The surface covered by the binder belonged to a carrier domain-containing protein from Streptomyces, and ran from its extended N-terminal segment across neighbouring helices to its C-terminus. The binder was a nanobody of 123 residues.

The target sequence was: MIQATGRTELPEPLVALLVHHLDMPVSRSRVTPEATFESLGMDSLALRELVVAAEDEFGVVLPDAALDLSPASTLGEAARAFCDAS

The starting nanobody was: QVQLQESGGGLVQPGGSLRLSCAASGDTRILITVGWYRQAPGHQRELVAVKRVALPPEYTESVKGRFTISRDNARKMVYLQMNSLKPEDTAVYYCNAEIWGPSGPYWDYDDYWGQGTQVTVSS

Structure prediction before any mutation:
């Protein structure tokens, strides 16, 4: 497979993990950096489970400040936290 | 800058085993798609194994059941366990990874490649 370079509004690996963990079919148009986790139907427990899954898959541990993520947080904020933790 | 470095190649007899390692170092943010490719003399580089986020590993047909890709997330290591090696597995093996990072309001990604490690299976 030939590698690609490109630009996206969110890291595709995070989007893939999010979609895998949602209970509903979701239009990719709703998965934006400005969307909140609660707007996609996630509560605090679901978000914690997603964070644990992302830490395992990405090989990172989020710092204490990034553990302030809540359902009101945006997908963009979460993406930044994972990038900065690495 | 990100660097990938393979190790573990060498000369083995048919039926033997080798474990290739790939160490990712430098400014590694999110290491998300990892893979192994190989190139034999006179052939195009071909996919051997790839692991994408949230999906099971995929293998080219000729190595299924014999090769296993794995990774150590904490150490940023990628492995290829190669069992039941055959002369047709002789090639230079390359580690590949996709890495993502922020770029203003966007995210950029690029592929990185190692220098390669020679595997020779002599009959």
């Amino acid at each position: 497979m030939i590698q690609a370079t490109g630009r996206t509004e969110l890291p595709e690996p995070l989007v893939a993990l999010l979609v895998h963990h949602l209970d509903m079919p979701v239009s990719r148009s709703r998965v934006t950096p400005e969307a909140t986790f609660e707007s996609l139907g996630m509560d605090s427990l679901a978000l914690r489970e997603l964070v644990v899954a992302a830490e395992d898959e990405f090989g990172v541990v989020l710092p204490d400040a990034a553990l302030d993520l809540s359902p009101a947080s945006t997908l963009g904020e979460a993406a930044r936290a994972f990038c900065d933790a690495s | 800058q990100v660097q990938l470095q393979e190790s573990g190649g060498g000369l083995v007899q048919p039926g033997g085993s080798l474990r290739l390692s790939c160490a990712a170092s430098g400014d590694t943010r999110i290491l998300i798609t990892v893979g192994w490719y190989r190139q034999a003399p006179g052939h195009q580089r071909e996919l051997v194994a790839v692991k994408r986020v949230a999906l099971p590993p995929e293998y080219t047909e000729s190595v299924k059941g014999r090769f296993t890709i794995s990774r150590d997330n904490a150490r940023k290591m990628v492995y290829l366990q190669m069992n039941s090696l055959k002369p047709e597995d002789t090639a230079v093996y390359y580690c590949n990874a996709e890495i993502w990072g922020p770029s203003g309001p966007y995210w950029d990604y690029d592929d990185y490649w190692g220098q390669g490690t020679q595997v020779t299976v002599s009959s």

Residues were numbered sequentially along each chain, without an antibody scheme. All structures, and the effects of all substitutions, were computed rather than measured. Each candidate was made by substitution in the best design so far, the incumbent, and compared with it.

Against the starting design, the S103G variant was predicted to lose on affinity. Ser103 in CDR3 had formed a hydrogen bond with the target's Arg7. Glycine lacks the hydroxyl and loosens the backbone, either of which could explain why the candidate could not be placed reliably on the target.

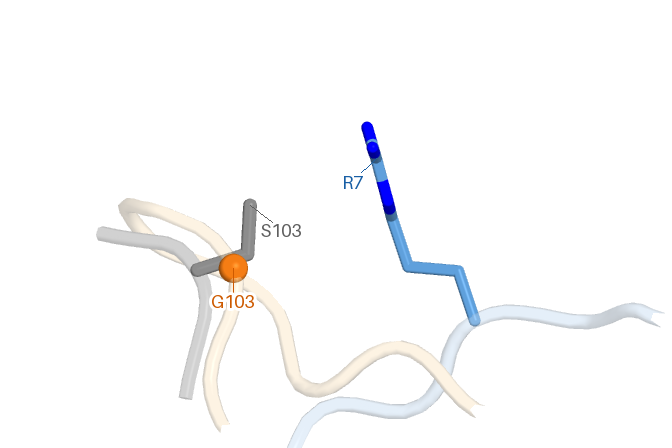
S103G is shown beside the target's Arg7, with the old side chain gray, the new one orange and target residues blue. In every panel, a dashed line is a polar contact in that particular model; only those that persist from model to model count as bonds in the text.

The result of I30L+V53R+W107G was much poorer predicted binding. Ile30 in CDR1 had rested on the target's Phe58 and Cys83, Val53 in CDR2 on its Pro13, Leu17 and Glu57, and Trp107 in CDR3 on its Leu10, Pro11, Ala79, Arg80 and Cys83. No convincing complex emerged. Removing a large ring and bringing charge to a largely nonpolar patch were both plausible causes.

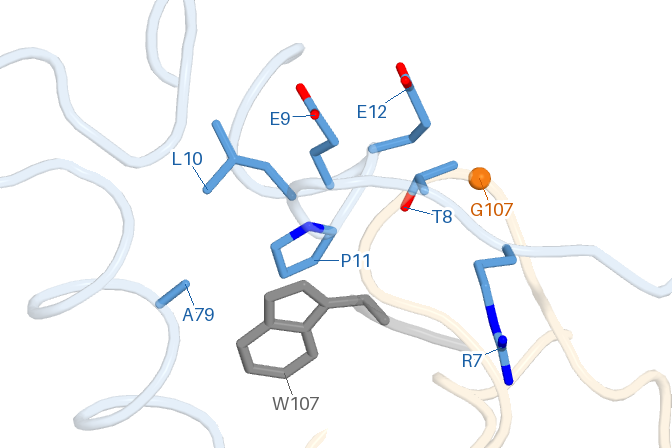
W107G, laid onto the earlier design's pose, is shown with target residues Arg7 to Glu12 and Ala79.

Carrying R29Y+D108V, the modelled complex appeared far less stable than the incumbent, and its geometry was uncertain. Arg29 in CDR1 had bonded to the target's Ser86 through its backbone, which tyrosine could in principle also do. Asp108 in CDR3 had formed a salt bridge with the target's Arg7, which valine could not, making this the likelier loss.

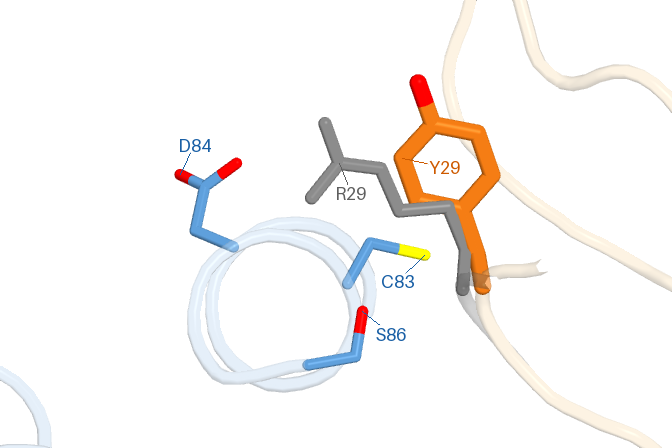
R29Y is shown with the target's Cys83, Asp84 and Ser86.

Predicted binding after W107T was much weaker, with no dependable binding mode. The binder's Trp107 had paired its backbone with the target's Thr8 while its side chain bridged the N-terminal segment and C-terminal helix. Threonine, like the glycine tried earlier, was probably too small to span that space.

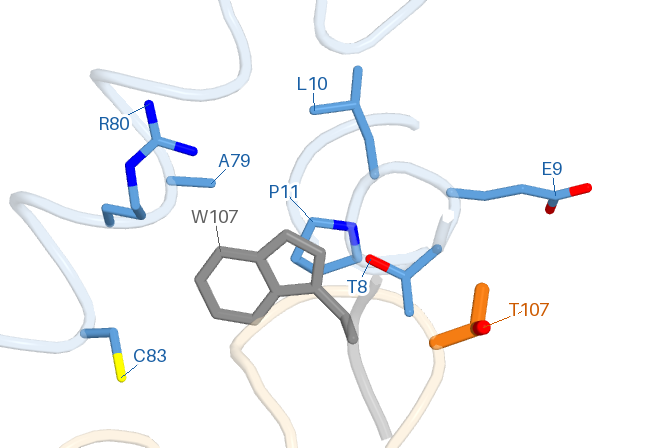
W107T is shown with target residues Thr8 to Pro11, Ala79, Arg80 and Cys83.

With A54L in the binder, computed binding worsened. Ala54 in CDR2 had set its methyl group against the target's His20. The leucine candidate could not be positioned with confidence, which suggested that extra bulk there was hard to accommodate.

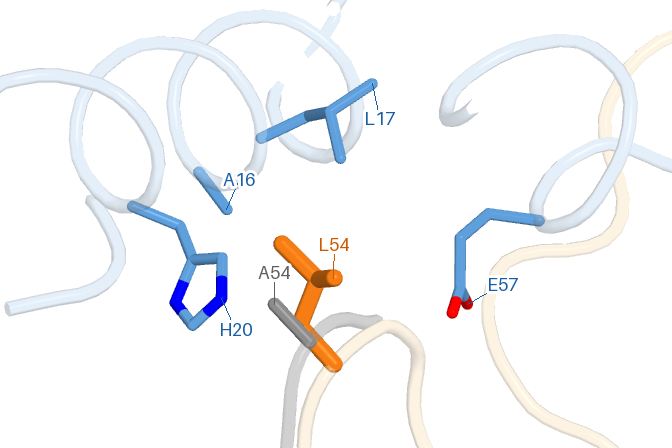
A54L is shown with the target's Ala16, Leu17, His20 and Glu57.

Examined in silico, R52S+P102G+D111Y looked like a large downgrade. Arg52 in CDR2 had only grazed the target's Met1, while Pro102 and Asp111 in CDR3 had lain against its Cys83 and Gln3, respectively. Exchanging rigid proline for glycine may have unsettled the loop, but no reliable structure was obtained and the effects could not be separated.

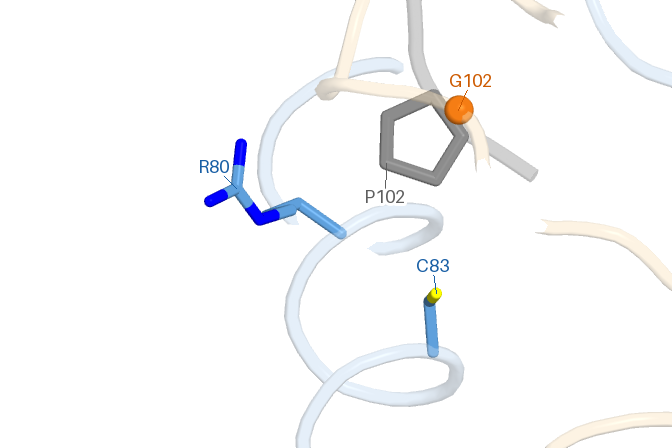
P102G is shown with the target's Arg80 and Cys83.

Against the incumbent, the I30Y+Y109A+D110Y variant was predicted to win on affinity. In CDR3, Tyr110 lay along the target's Ile2, Gln3 and Ala4, where aspartate had only brushed Ala4 and Thr5. The binder's Ala109 kept the backbone pairing with the target's Gly6 and extended it to Thr5. The binder's Asp108 also reached the target's Ala4, and its Tyr112 reached Ile2. In CDR1, Tyr30 touched the target's Phe58 and Cys83 more lightly than isoleucine had. The gain therefore seemed to come from the target's N-terminal segment, although no substitution was isolated. This candidate became the incumbent.

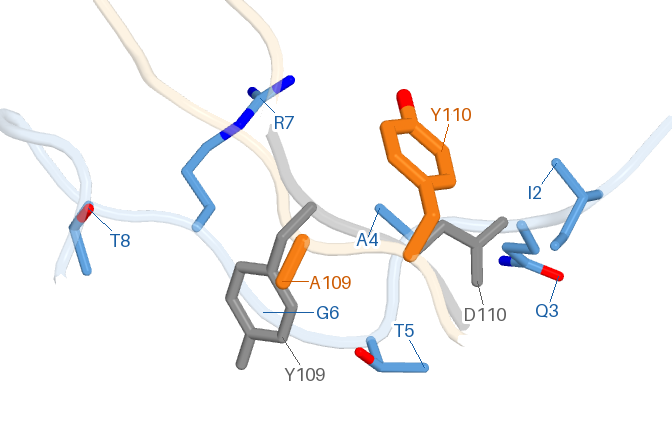
Y109A and D110Y are shown with target residues Ile2 to Thr8.

The outcome of P105G+D108V was far poorer predicted binding. Pro105 in CDR3 had skimmed the target's Glu9, and glycine made no lasting contact. The binder's Val108 stayed against the target's Ala4 but gave up the salt bridge to Arg7. Hydrogen bonds from the binder's Ser103 and Gly104 to the target's Arg7 and Arg80 also disappeared. New contacts with the target's Phe58 and Gln3 evidently did not compensate for a less well anchored loop.

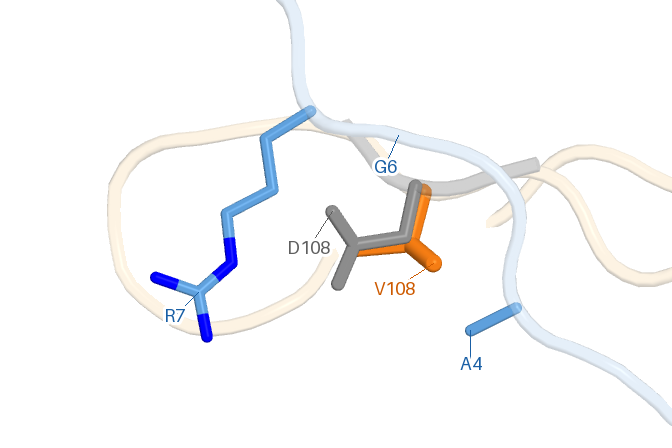
D108V is shown with the target's Ala4, Gly6 and Arg7.

Carrying W100S, the computed complex appeared much less stable than the incumbent. Trp100 in CDR3 had covered the target's Thr8, Pro11, Glu12 and Pro13. Proline rings are good partners for an aromatic face, and serine could presumably replace little of that surface. The model found no trustworthy arrangement of the chains.

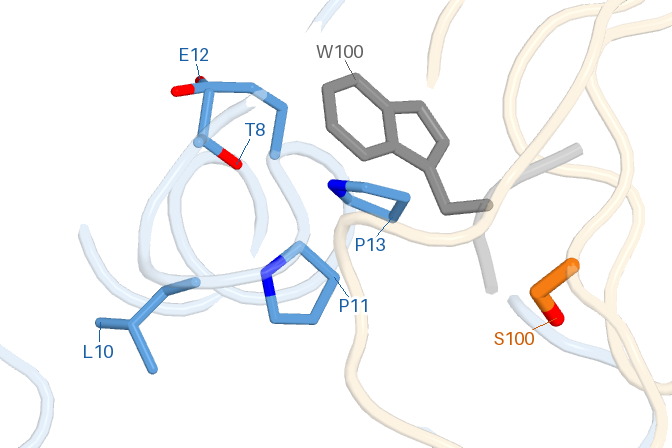
W100S, laid onto the earlier design's pose, is shown with target residues Thr8 and Leu10 to Pro13.

Predicted binding after P57I was stronger, and the substitution was carried forward. Neither proline nor isoleucine at this CDR2 position made persistent contact with the target, so the contacts did not explain the gain. An indirect effect on loop shape was possible.

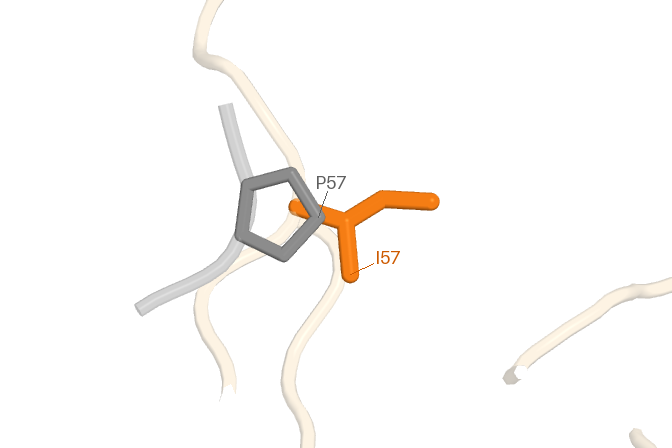
P57I is shown, with no target residue close enough to be drawn.

With A54G+P105G+Y110E in the binder, computed binding worsened greatly, leaving no well-defined complex. The substitutions removed the methyl group facing the target's His20, the proline near its Glu9, and the aromatic ring along its Ile2 to Ala4. Lost packing and added flexibility in two loops could both have contributed.

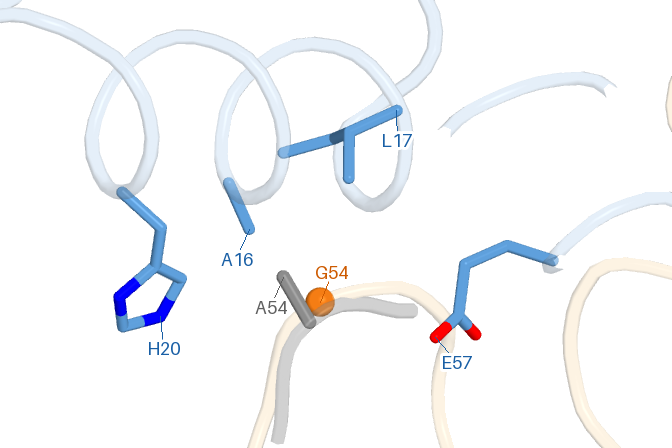
A54G is shown with the target's Ala16, Leu17, His20 and Glu57.

Assessed in silico, D108V+D111N looked like a downgrade. The binder's Asn111 kept aspartate's packing against the target's Thr5 and added hydrogen bonds to Thr5 and the Gln3 backbone. The binder's Val108 touched the target's Ala4 and Arg7 but could not pair with the latter's charge. Ser103 in CDR3 again lost its bond to Arg7, and Ala109 loosened its hold on the target's Thr5 and Gly6. D108V was never tested alone, but its recurring association with poorer predictions suggested that the salt bridge mattered.

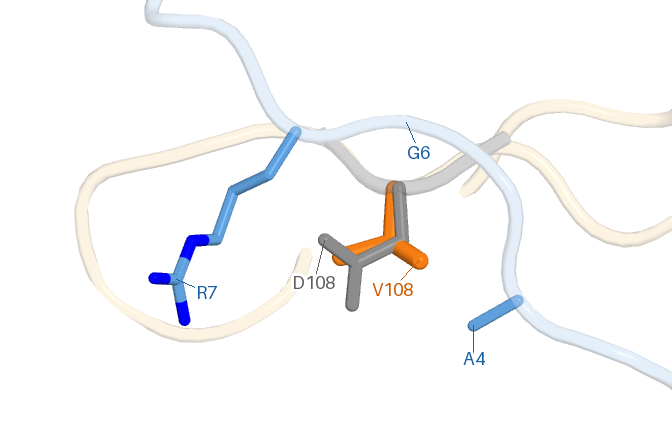
D108V is shown beside target residues Ala4, Gly6 and Arg7.

Against the incumbent, the R29K+A54F+A109T variant was predicted to lose heavily on affinity. The binder's Lys29 bonded to the backbone of the target's Cys83 and Ala85, where arginine had made only glancing contact. The binder's Thr109 kept its backbone bonds but no longer packed against the target's Gly6. Phe54 in CDR2 spread beyond the target's His20 to Ala16, Leu17, His21, Glu57 and Phe58. Meanwhile the binder's Val53 left the target's Leu17, and its Trp100 left Thr8 and Glu12. As with leucine, bulk at position 54 may have displaced the binder, costing more than the added contacts were worth.

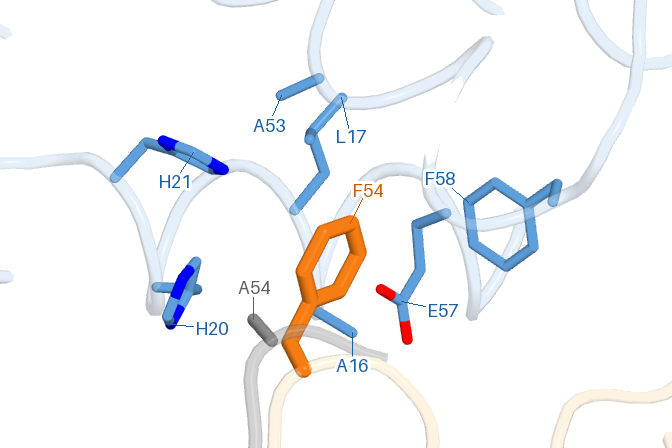
A54F is shown with the target's Ala16, Leu17, His20, His21, Ala53, Glu57 and Phe58.

The result of L31A+I32A was improved predicted binding. In CDR1, Leu31 had rested on the target's Pro11 and Phe58, and Ile32 had by then only brushed its Glu57. Afterwards, Ala31 lightly touched the target's Pro13 and Ala32 packed against it. The binder's Tyr30 also gained Pro13, while its Arg29 reached the target's Val60 and bonded to the Ala85 backbone. Although contacts from the binder's Val53 and Asp111 to the target's Phe58 and Thr5 lapsed, the smaller side chains seemed to let CDR1 settle more favorably. Both were retained.

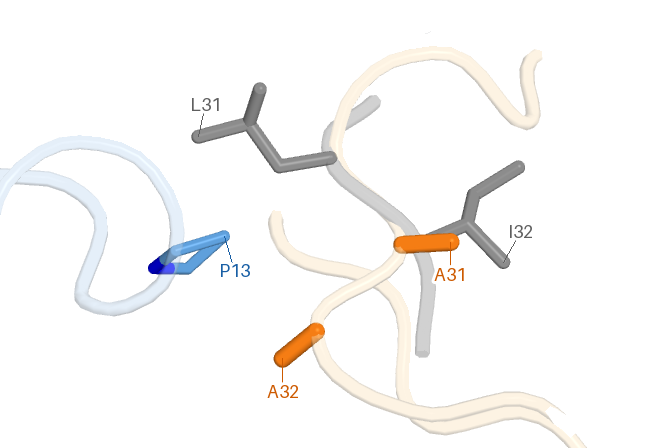
L31A and I32A are shown with the target's Pro13, the old binder laid onto the new pose.

Carrying Y30T+G104K+Y112A, the modelled complex appeared far less stable than the incumbent. The binder's Tyr30 now occupied a hydrophobic pocket formed by the target's Pro11, Pro13, Leu14, Phe58, Ala79, Phe82 and Cys83, and bonded to the Ala79 backbone. In CDR3, Gly104 had bonded to the target's Arg80 and Tyr112 had covered its Ile2. None of the replacements kept a steady contact, and a salt bridge between the framework's Arg71 and the target's Glu57 was lost. The emptied pocket probably contributed, as might a lysine placed near the target's Arg80.

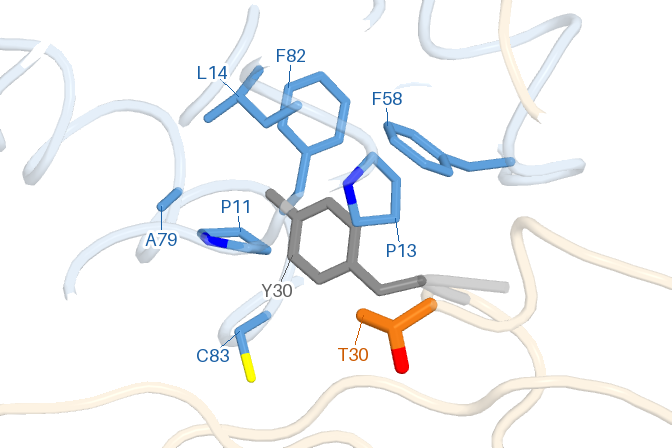
Y30T is shown with the target's Pro11, Pro13, Leu14, Phe58, Ala79, Phe82 and Cys83.

Predicted binding after Y110G was weaker. Glycine abandoned the packing against the target's Ile2, Gln3 and Ala4. The binder's Ala109 also lost its backbone pairing with the target's Thr5, and its Asp108 and Trp100 lost contact with Ala4 and Arg7, respectively. This single substitution suggested that the tyrosine helped hold the target's N-terminal segment along CDR3.

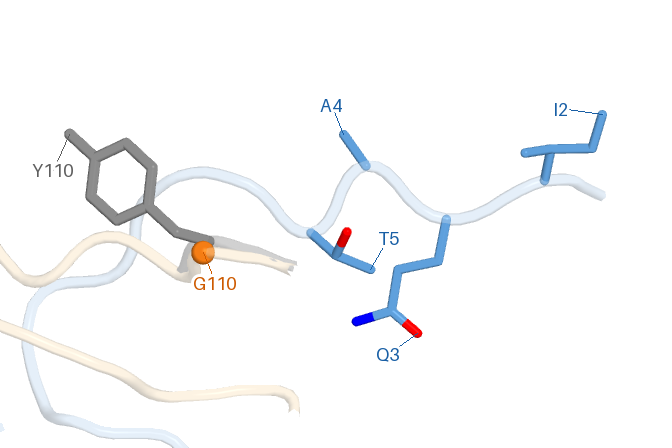
Y110G is shown with target residues Ile2 to Thr5.

With Y30F+Y106D in the binder, computed binding worsened. Phe30 remained in the pocket but, lacking a hydroxyl, lost the hydrogen bond to the target's Ala79, along with packing against Ala79 and Leu14. In CDR3, Asp106 kept tyrosine's contact with the target's Arg7 but not with the like-charged Glu9. The bridge from the binder's Arg71 to the target's Glu57 was again absent. The hydroxyl may have anchored the ring, although either substitution could have caused the decline.

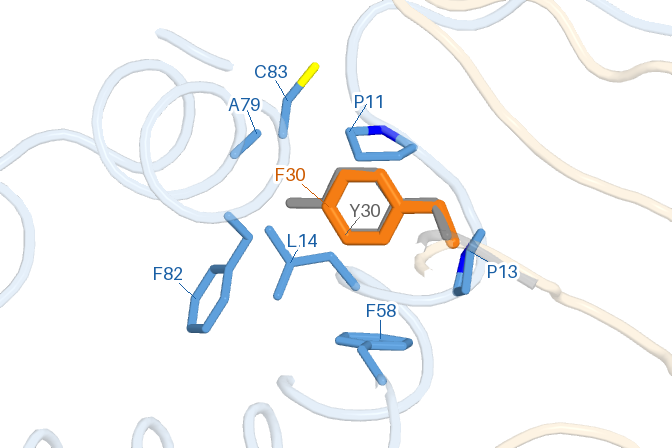
Y30F is shown with the target's Pro11, Pro13, Leu14, Phe58, Ala79, Phe82 and Cys83.

Evaluated in silico, Y30E+Y112K looked like a large downgrade, and no credible binding mode remained. The binder's Tyr30 had filled the hydrophobic pocket and its Tyr112 had shielded the target's Ile2. Both substitutions offered charge to nonpolar surfaces, and burying glutamate would probably have been especially costly.

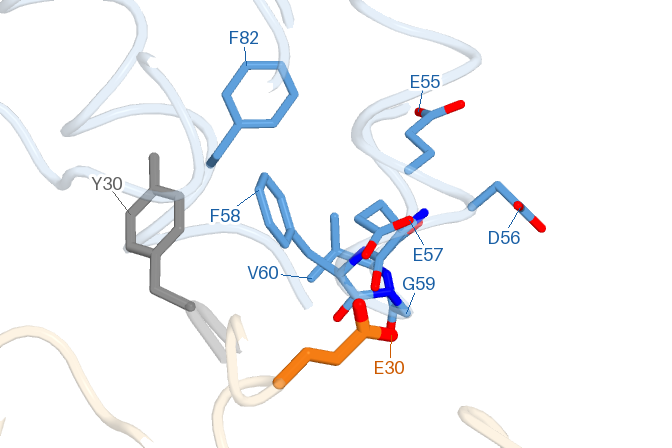
Y30E, laid onto the earlier design's pose, is shown with target residues Glu55 to Val60 and Phe82.

The best design overall thus carried I30Y+L31A+I32A+P57I+Y109A+D110Y. It was predicted to bind far better than the starting nanobody, and its interface was modelled with confidence.

Its sequence was: QVQLQESGGGLVQPGGSLRLSCAASGDTRYAATVGWYRQAPGHQRELVAVKRVALPIEYTESVKGRFTISRDNARKMVYLQMNSLKPEDTAVYYCNAEIWGPSGPYWDAYDYWGQGTQVTVSS

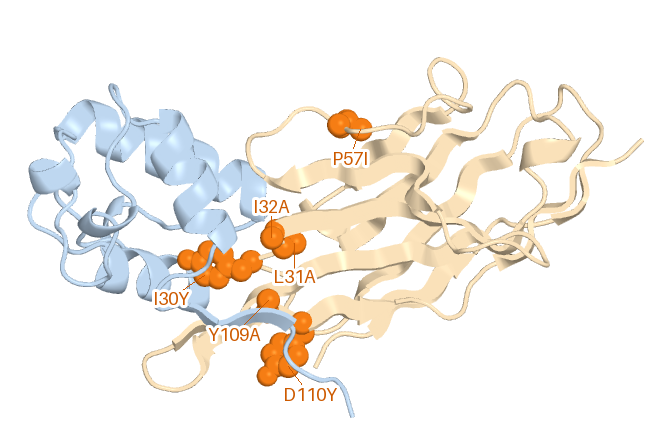
The whole final complex is shown with the target pale blue, the binder pale orange and the side chains that differ from the start as orange spheres.

Taken together, the predictions favored aromatic side chains at the binder's main anchoring positions. Single substitutions supported Trp107 between the target's N-terminal segment and C-terminal helix, Trp100 over its Pro11 and Pro13, and Tyr110 along its Ile2 to Ala4. Combined substitutions pointed to Tyr30 in the pocket around the target's Phe58 and Phe82, hydrogen-bonded to Ala79. The target's Arg7 appeared to want polar partners, namely the binder's Ser103 and, less directly tested, Asp108, while the binder's Ala109 paired with the backbone of the target's Thr5 and Gly6.

Around these anchors, the predictions favored alanine at binder positions 31, 32 and 54, and isoleucine at 57 for reasons that remained unclear. They argued against shrinking the aromatic anchors or replacing them with charged residues, against adding bulk opposite the target's His20, and against introducing glycine into CDR3.